Student: An arginine stands out on a helical face of this target, an XkdW family protein, where two aspartates of a 93-residue minibinder meet it.

The target is: MTRNLGEILAWKYPDGGFVVQDDGNGPYIKAWTRKDAKPSAAQIEAWSTAYAAHQRRLAILRELAELDIQSIRAVRAKQAGNATEQDDARLASIESQAQALRQEMCSINDSLA

The starting binder is: SSELEELAKEYIKVSKRKYKSKEERAKALKKVRKKMQEAAKDPDEYFDFILEKAAKLHKEVEDEDDDDEAENKLKDIAILVKNRRSFLKKVLN

The predicted pose of the binder on its target:
Amino acid sequence: MTRNLGEILAWKYPDGGFVVQDDGNGPYIKAWTRKDAKPSAAQIEAWSTAYAAHQRRLAILRELAELDIQSIRAVRAKQAGNATEQDDARLASIESQAQALRQEMCSINDSLA
Amino acid sequence: SSELEELAKEYIKVSKRKYKSKEERAKALKKVRKKMQEAAKDPDEYFDFILEKAAKLHKEVEDEDDDDEAENKLKDIAILVKNRRSFLKKVLN
Repeated sequence: MTRNLGEILAWKYPDGGFVVQDDGNGPYIKAWTRKDAKPSAAQIEAWSTAYAAHQRRLAILRELAELDIQSIRAVRAKQAGNATEQDDARLASIESQAQALRQEMCSINDSLA
Repeated sequence: SSELEELAKEYIKVSKRKYKSKEERAKALKKVRKKMQEAAKDPDEYFDFILEKAAKLHKEVEDEDDDDEAENKLKDIAILVKNRRSFLKKVLN
């Protein structure tokens, strides 16, 4: 039972060669024109777990990139000697959030090993 | 400037090489970072360049359909920005 079956197959087979359809009772593979063997239900279930971890890892990377960009302005102010107490608080908050995200990503990477 | 663009590409390339130790990697990155800072006319040009390039990559990620390419761009952002994290450590101490 995999609600995002189309996304999972697009992730595994970016070149296509399949049709996923949902007639109201959930998605299923309606057609398979690839030379590869059609994935089993067990394989799809394993991929569903890996896909969820993959999506969370990308979301964490996006959040880390946002925090990195936000830090540039405050670091610039500190190097110029113009940082305010608010700049210092912002940098501390950014680092705390980044450390939490990096810890979560390490847990995800460990679970995928 | 075109010199900063070429050096940024070099910084990313050097960051991704294999090294025998963290210290050898840090030494190699410091050399390129110093060249980037010298190629900029002042520290503001250097920070503006890093911010602009990182923001451009971040916006490109929003439109990227290929998850592997999106991840590569996000890692490049982290590489470009990370050279300033040692400053944060000193300030927090």

How do they fit together?

Tutor: That is target Arg76, paired with binder Asp44 and Asp48. The binder's third and fourth helices also cover the target's nonpolar Leu61, Ile69, Ile72 and Val75. All structures and binding effects here are computed predictions, not experimental findings. Mutations are always in the binder, and each mutant is compared with the current lead, initially the starting design.

Student: Binder Ile50 grazes target Ile72, while Glu62 has no steady partner. Is I50V+E62N a poorer binder?

Tutor: Yes, it is predicted to be poorer. It cannot be placed reliably on the target, and those sparse original contacts don't explain why.

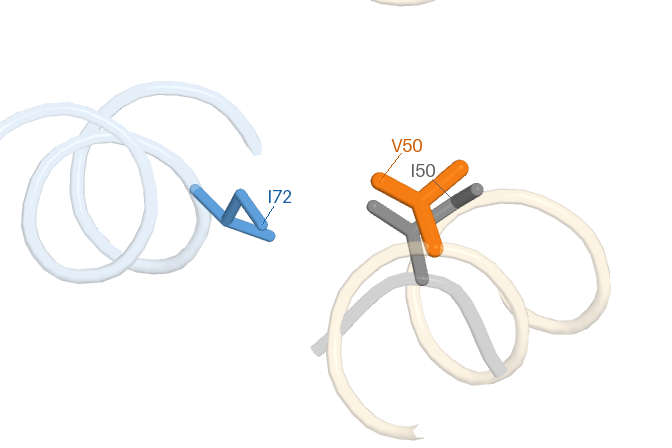
I50V beside target Ile72, with the old side chain gray, the new one orange and the target blue. Only one of the repeated predictions is pictured each time, with dashes for its possible hydrogen bonds; the discussion ignores those that don't recur across predictions.

Student: I'm worried A55Y+L74Y might wreck binding. Ala55 brushes target Ile69, and Leu74 rests on target Leu61 and Arg62. Should I be?

Tutor: Yes, binding is predicted to worsen, with no dependable arrangement. One of the tyrosines may fit badly, but their effects can't be separated.

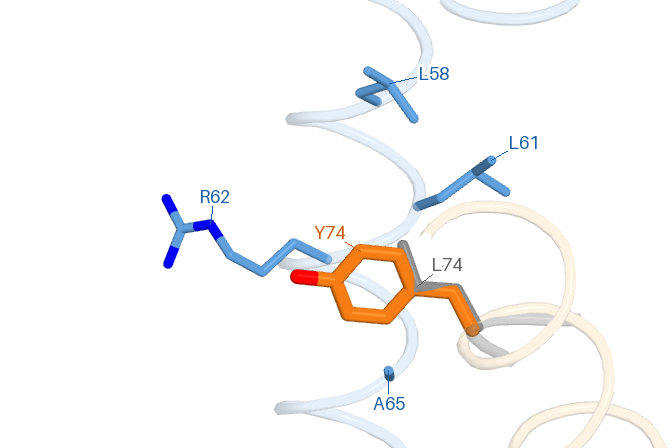
L74Y with target Leu58, Leu61, Arg62 and Ala65.

Student: Does R33Q+H58L improve or worsen binding? Arg33 makes no lasting contact, and His58 lies against target Ala65 and Ile69.

Tutor: Neither; the prediction is neutral, so the lead stays. The new leucine keeps Ile69, and binder Leu92 picks up target Lys78. Histidine itself seems dispensable.

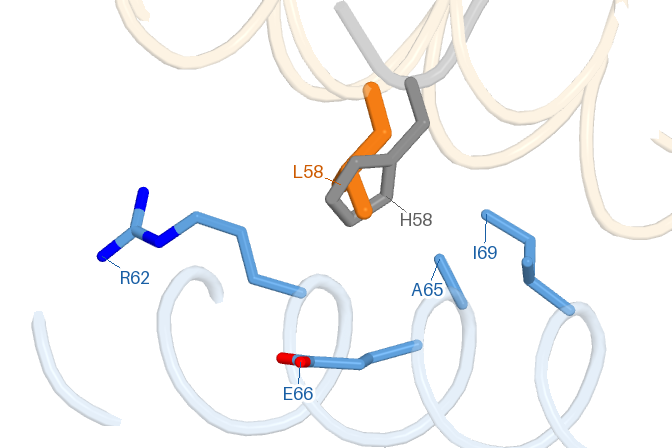
H58L with target Arg62, Ala65, Glu66 and Ile69.

Student: Ala54 sits against target Ile69, and Leu88 against target Val75 and Leu91. Would you call A54Y+L88Y stronger or weaker?

Tutor: Much weaker in the prediction, with no trustworthy placement. A bulky ring may crowd either of these already packed spots.

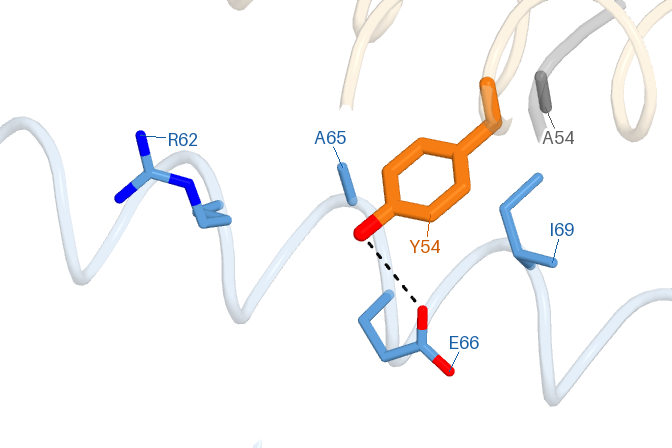
A54Y with target Arg62, Ala65, Glu66 and Ile69.

Student: Ala78 skims target Asp68, while Phe87 covers target Val75 and Gln79. With A78G+F87Y, would binding get stronger?

Tutor: No, it is expected to stay about the same, so neither is kept. Gly78 still skims Asp68, but Tyr87 has no steady contact. Binder Leu88 also loses target Leu91, and binder Val91 loses target Lys78, suggesting that this end contributes little as it stands.

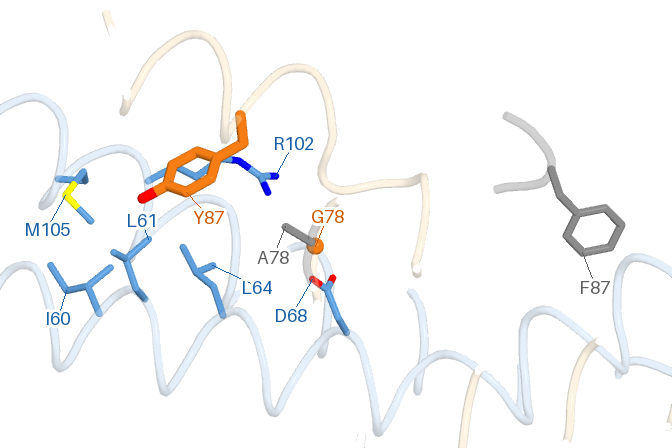
A78G+F87Y, the old binder laid onto the new pose, with target Leu61, Leu64, Asp68 and Arg102.

Student: Does H58I+K75L favour or disfavour binding? His58 touches target Ala65 and Ile69, and Lys75 sits near the similarly charged target Arg57.

Tutor: It disfavours predicted binding, leaving the placement uncertain. Removing a repulsion ought to help, so the contacts offer no clear explanation.

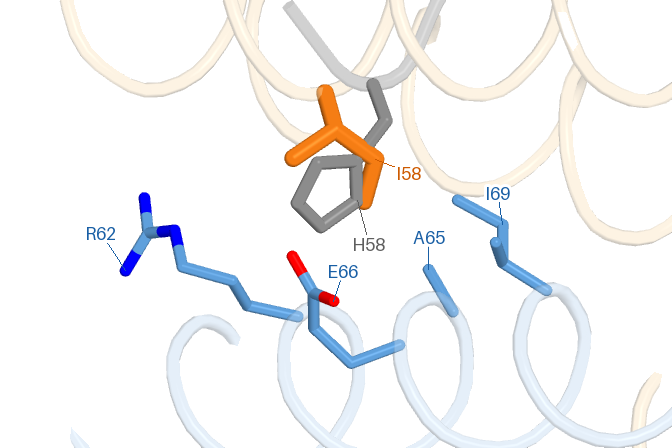
H58I with target Arg62, Ala65, Glu66 and Ile69.

Student: Glu71 forms a salt bridge with target Arg57 and touches target Leu61, while Leu74 covers target Leu61 and Arg62. Is E71M+L74A a poorer binder?

Tutor: Yes, far poorer as modelled, and no reliable complex emerges. Methionine cannot pair with a charge and alanine covers less surface, so either loss could matter.

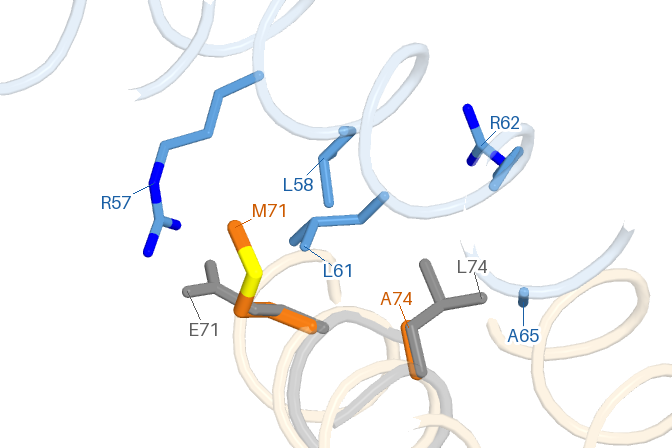
E71M+L74A laid onto the earlier design's pose, with target Arg57, Leu61 and Arg62.

Student: Arg84 only brushes target Val75 and Gln79, and Leu92 just reaches target Ala92. Should R84M+L92Y worry me?

Tutor: No, it is predicted to enhance binding greatly, and becomes the current lead. The binder shifts, setting Met84 against target Ile72 and Tyr92 against target Gln79 and Ala80. Binder Ile77 gains target Ile69, and binder Leu88 gains target Arg76. In exchange, binder Phe47 leaves Val75 and Gln79, and binder Asp48 loses its salt bridge. Methionine plausibly suits this greasy patch better than arginine, while tyrosine offers a broad face, but neither earns sole credit.

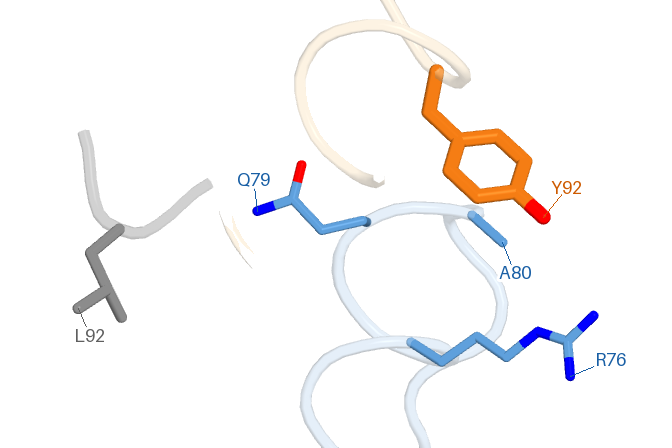
L92Y, the old binder laid onto the new pose, with target Arg76, Gln79 and Ala80.

Student: In this lead, Leu74 meets target Leu61 and Arg62, and Arg85 lies on target Val75. Does L74W+R85V improve or worsen things?

Tutor: Neither; predicted binding is similar, and the lead stands. Trp74 adds target Ala65, binder His58 hydrogen-bonds to target Glu66, and binder Glu71 reaches target Leu58. Val85 hardly meets Val75, so gains and losses may cancel.

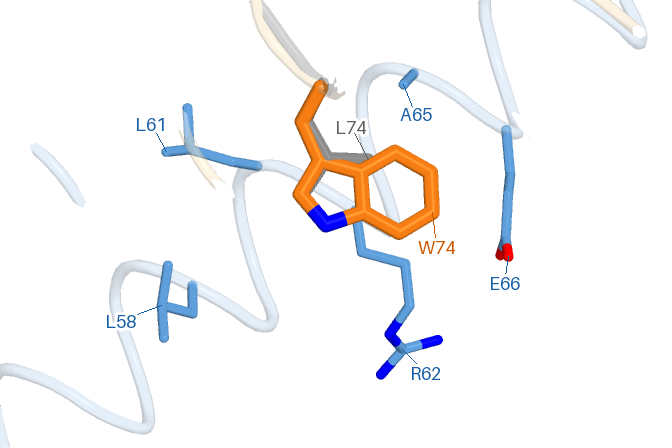
L74W with target Leu58, Leu61, Arg62, Ala65 and Glu66.

Student: Asp67 hydrogen-bonds to target His54 and nestles against it and target Leu58. Leu74 still covers Leu61 and Arg62. Is D67I+L74W stronger or weaker?

Tutor: Far weaker by prediction, without a settled placement. Since Trp74 is tolerated alongside R85V, suspicion falls on Ile67, whose side chain cannot form that hydrogen bond.

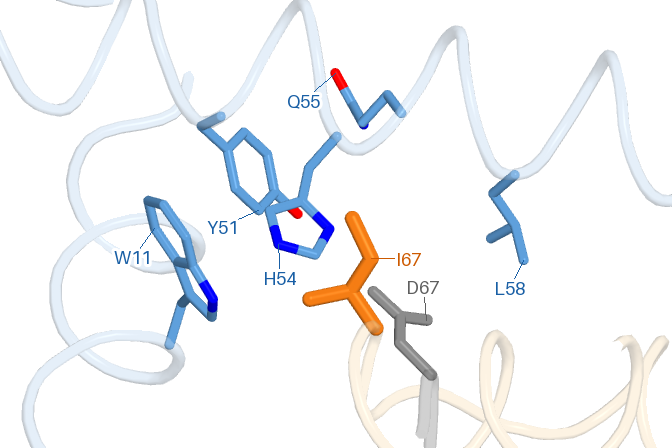
D67I with target Trp11, Tyr51, His54, Gln55 and Leu58.

Student: His58 now rests on target Ile69, and Ala78 grazes target Asp68. Would H58W+A78V strengthen binding?

Tutor: No, it is expected to weaken sharply, and the binder's position becomes unclear. Tryptophan may be too large here, or valine, a poorer helix former than alanine, may unsettle the fourth helix.

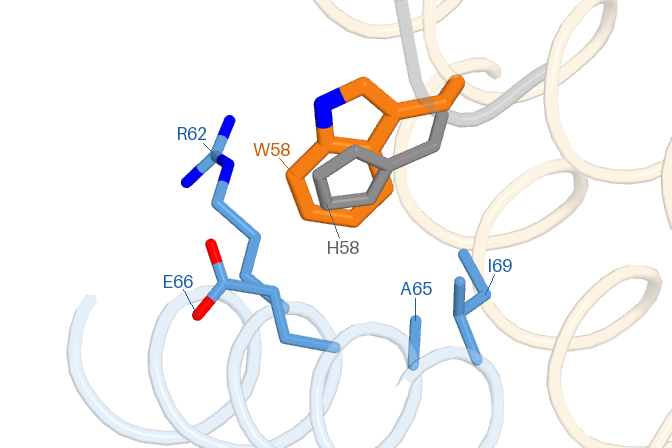
H58W with target Arg62, Ala65, Glu66 and Ile69.

Student: Glu71 engages target Arg57 and Leu61, and Tyr92 covers target Gln79 and Ala80. Does E71G+Y92F favour binding?

Tutor: It disfavours binding in the model. Gly71 loses the salt bridge and only skims target Leu58 and Leu61, while Phe92 keeps Gln79 but loses Ala80. Either loss could contribute, as could glycine's flexibility within a helix.

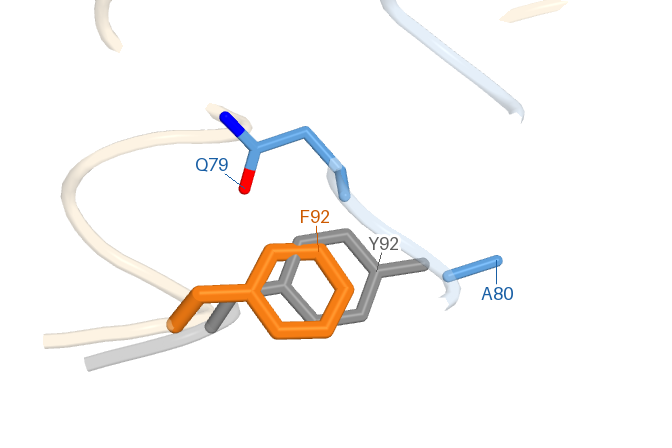
Y92F, the old binder laid onto the new pose, with target Gln79 and Ala80.

Student: Phe47 contacts target Ile72 and Arg76, and Leu51 also meets Ile72. Is F47V+L51W a poorer binder?

Tutor: No, it is predicted to be better, and becomes the current lead. Val47 keeps Arg76, and Trp51 spans target Ile72 and Arg73. Binder Asp44 regains a backbone hydrogen bond with Arg76, binder Asp48 regains its salt bridge there, and binder Met84 adds target Val75. Redistributing bulk along the third helix may let it settle around the arginine.

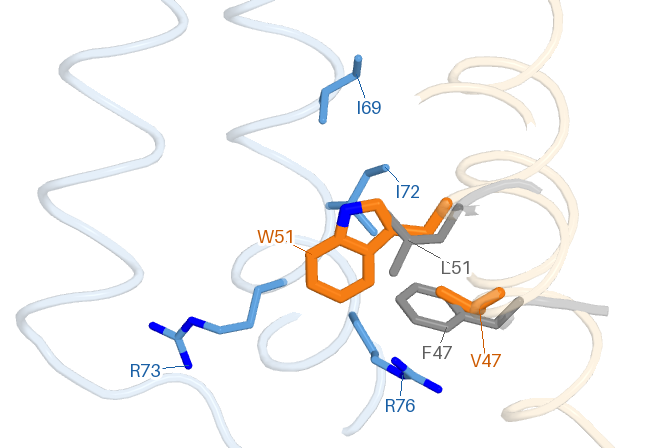
F47V+L51W with target Ile69, Ile72, Arg73 and Arg76.

Student: Ala54 meets target Ile69, and Met84 spans target Ile72 and Val75. Should I worry about A54W+M84V?

Tutor: Yes, predicted binding is much worse. Trp54 reaches both Ile69 and Ile72, but Val84 retains only a glancing touch on Ile72, and binder Ile77 loses Ile69. Valine may be too short, or tryptophan may wedge the helices away.

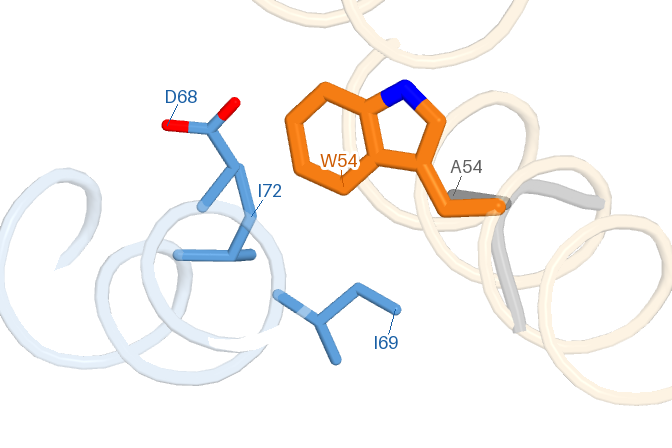
A54W with target Asp68, Ile69 and Ile72.

Student: Val81 presses on target Asp68, which Ala78 only brushes. Does A78S+V81A improve or worsen binding?

Tutor: It worsens the predicted binding. Both positions keep those contacts, but binder Asp44 loses its backbone hydrogen bond and binder Ala54 leaves target Ile69. Binder His58 gains target Ala65, while binder Arg85 approaches the positive target Arg102. Small changes here may tilt the whole interface.

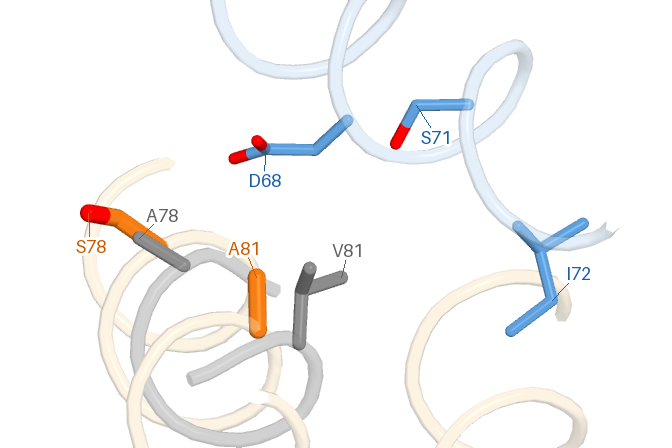
A78S+V81A with target Asp68, Ser71 and Ile72.

Student: His58 touches target Ile69, and Ile77 sits against target Ala65 and Ile69. Would H58N+I77W be stronger or weaker?

Tutor: Much weaker as computed, with no convincing placement. Tryptophan may overfill the space isoleucine occupies, though the polar asparagine could also suit Ile69 poorly.

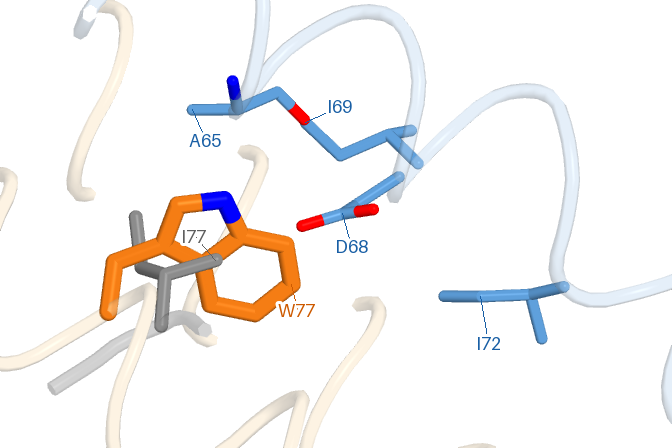
I77W with target Ala65, Asp68, Ile69 and Ile72.

Student: Ala78 skims target Asp68, and Leu88 now lies among target Val75, Arg76 and Gln79. Would A78Y+L88Y bind more strongly?

Tutor: No, it is predicted to weaken greatly, and its position is unresolved. Both mutants carrying Tyr88 fare badly, hinting at a poor fit, although neither isolates it.

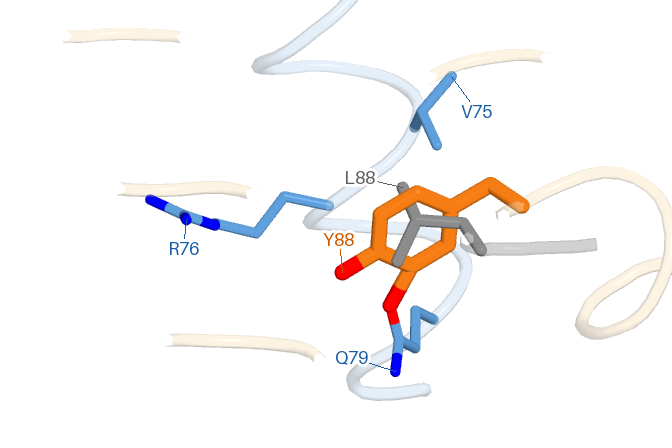
L88Y with target Val75, Arg76 and Gln79.

Student: Val81 meets target Asp68, and Met84 covers target Ile72 and Val75. Does V81N+M84L favour or disfavour binding?

Tutor: It strongly disfavours modelled binding. Asn81 keeps Asp68, but Leu84 holds only Ile72. Binder Trp51 gains packing and a hydrogen bond to the backbone at target Ile69, and binder His58 gains target Ala65. However, the binder's Asp44 loses its backbone hydrogen bond, its Ile77 leaves Ile69, and its Leu88 leaves target Gln79. Methionine's reach or valine's nonpolar shape may keep the interface seated.

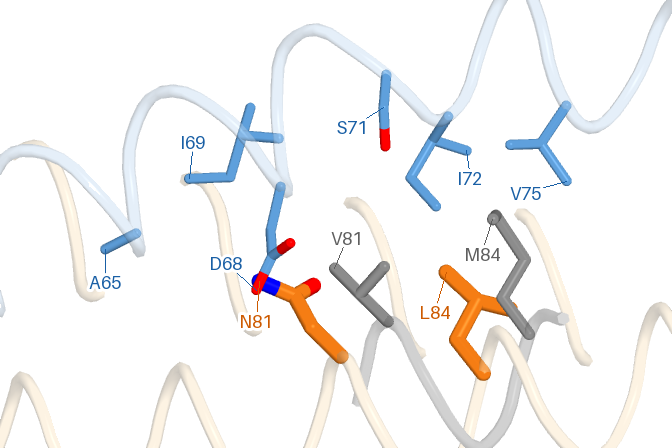
V81N+M84L with target Ala65, Asp68, Ile69, Ile72 and Val75.

Student: Trp51 covers target Ile72 and Arg73, and Ala78 grazes target Asp68. Is W51A+A78Y a poorer binder?

Tutor: No, it is predicted to be equivalent, and the lead stays. Ala51 keeps Ile72, Tyr78 brushes target Asp68 and Arg102, and binder Val61 gains a backbone hydrogen bond with target Arg62. Trp51 therefore seems replaceable, perhaps through compensation. Tolerance of Tyr78 also points toward Tyr88 as the trouble in A78Y+L88Y.

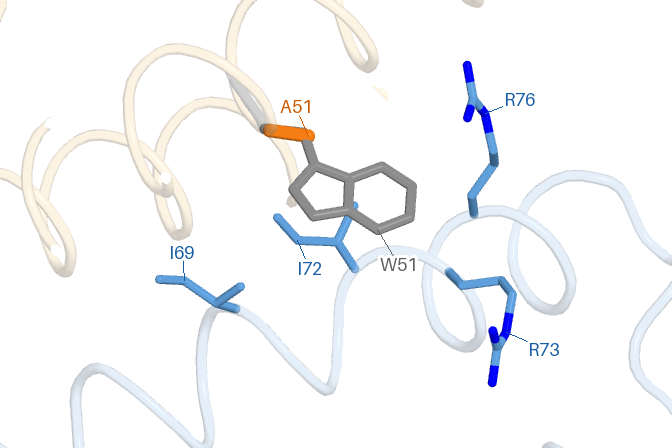
W51A with target Ile69, Ile72, Arg73 and Arg76.

Student: Which design comes out best overall?

Tutor: The one carrying F47V+L51W+R84M+L92Y. It is predicted to bind far better than the start, with moderate confidence in its interface.

Its sequence is: SSELEELAKEYIKVSKRKYKSKEERAKALKKVRKKMQEAAKDPDEYVDFIWEKAAKLHKEVEDEDDDDEAENKLKDIAILVKNMRSFLKKVYN

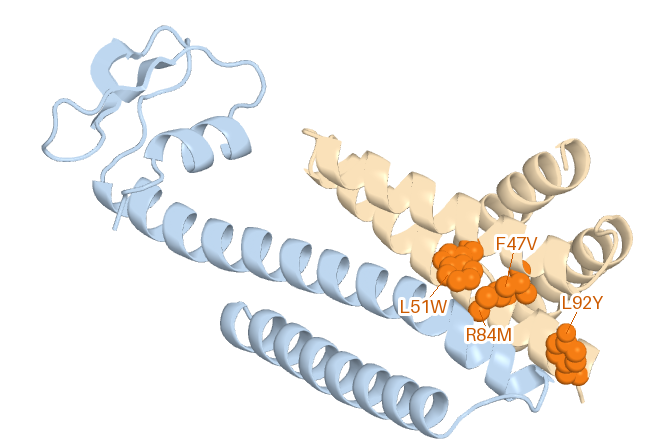
The final complex, target pale blue and binder pale orange, with side chains that differ from the start as orange spheres.

Student: So what does this target want from a binder?

Tutor: The predictions favour closely fitted nonpolar side chains along the target's helical face. That means binder Ala54 and Ile77 at target Ile69, a long, flexible Met84 across target Ile72 and Val75, and Leu88 beside target Val75 and Arg76. Binder Val81 rests on target Asp68, Leu74 covers target Leu61, and Tyr92 extends the interface to target Gln79 and Ala80.

They also favour polar partners around that strip: binder Asp44 and Asp48 for target Arg76, with compact Val47 alongside, Asp67 for target His54, and Glu71 for target Arg57. Binder Arg85 pairs with target Ser71 and Glu95 in the final model. Binder positions 51, 74 and 78 can accept quite different sizes in some combinations.

The predictions argue against large rings at binder positions 54, 58, 77 and 88, shorter branched residues at 84, a smaller or polar residue at 81, and removing the acids at 67 and 71. Because the mutations come in pairs, each of these single-position preferences remains an inference.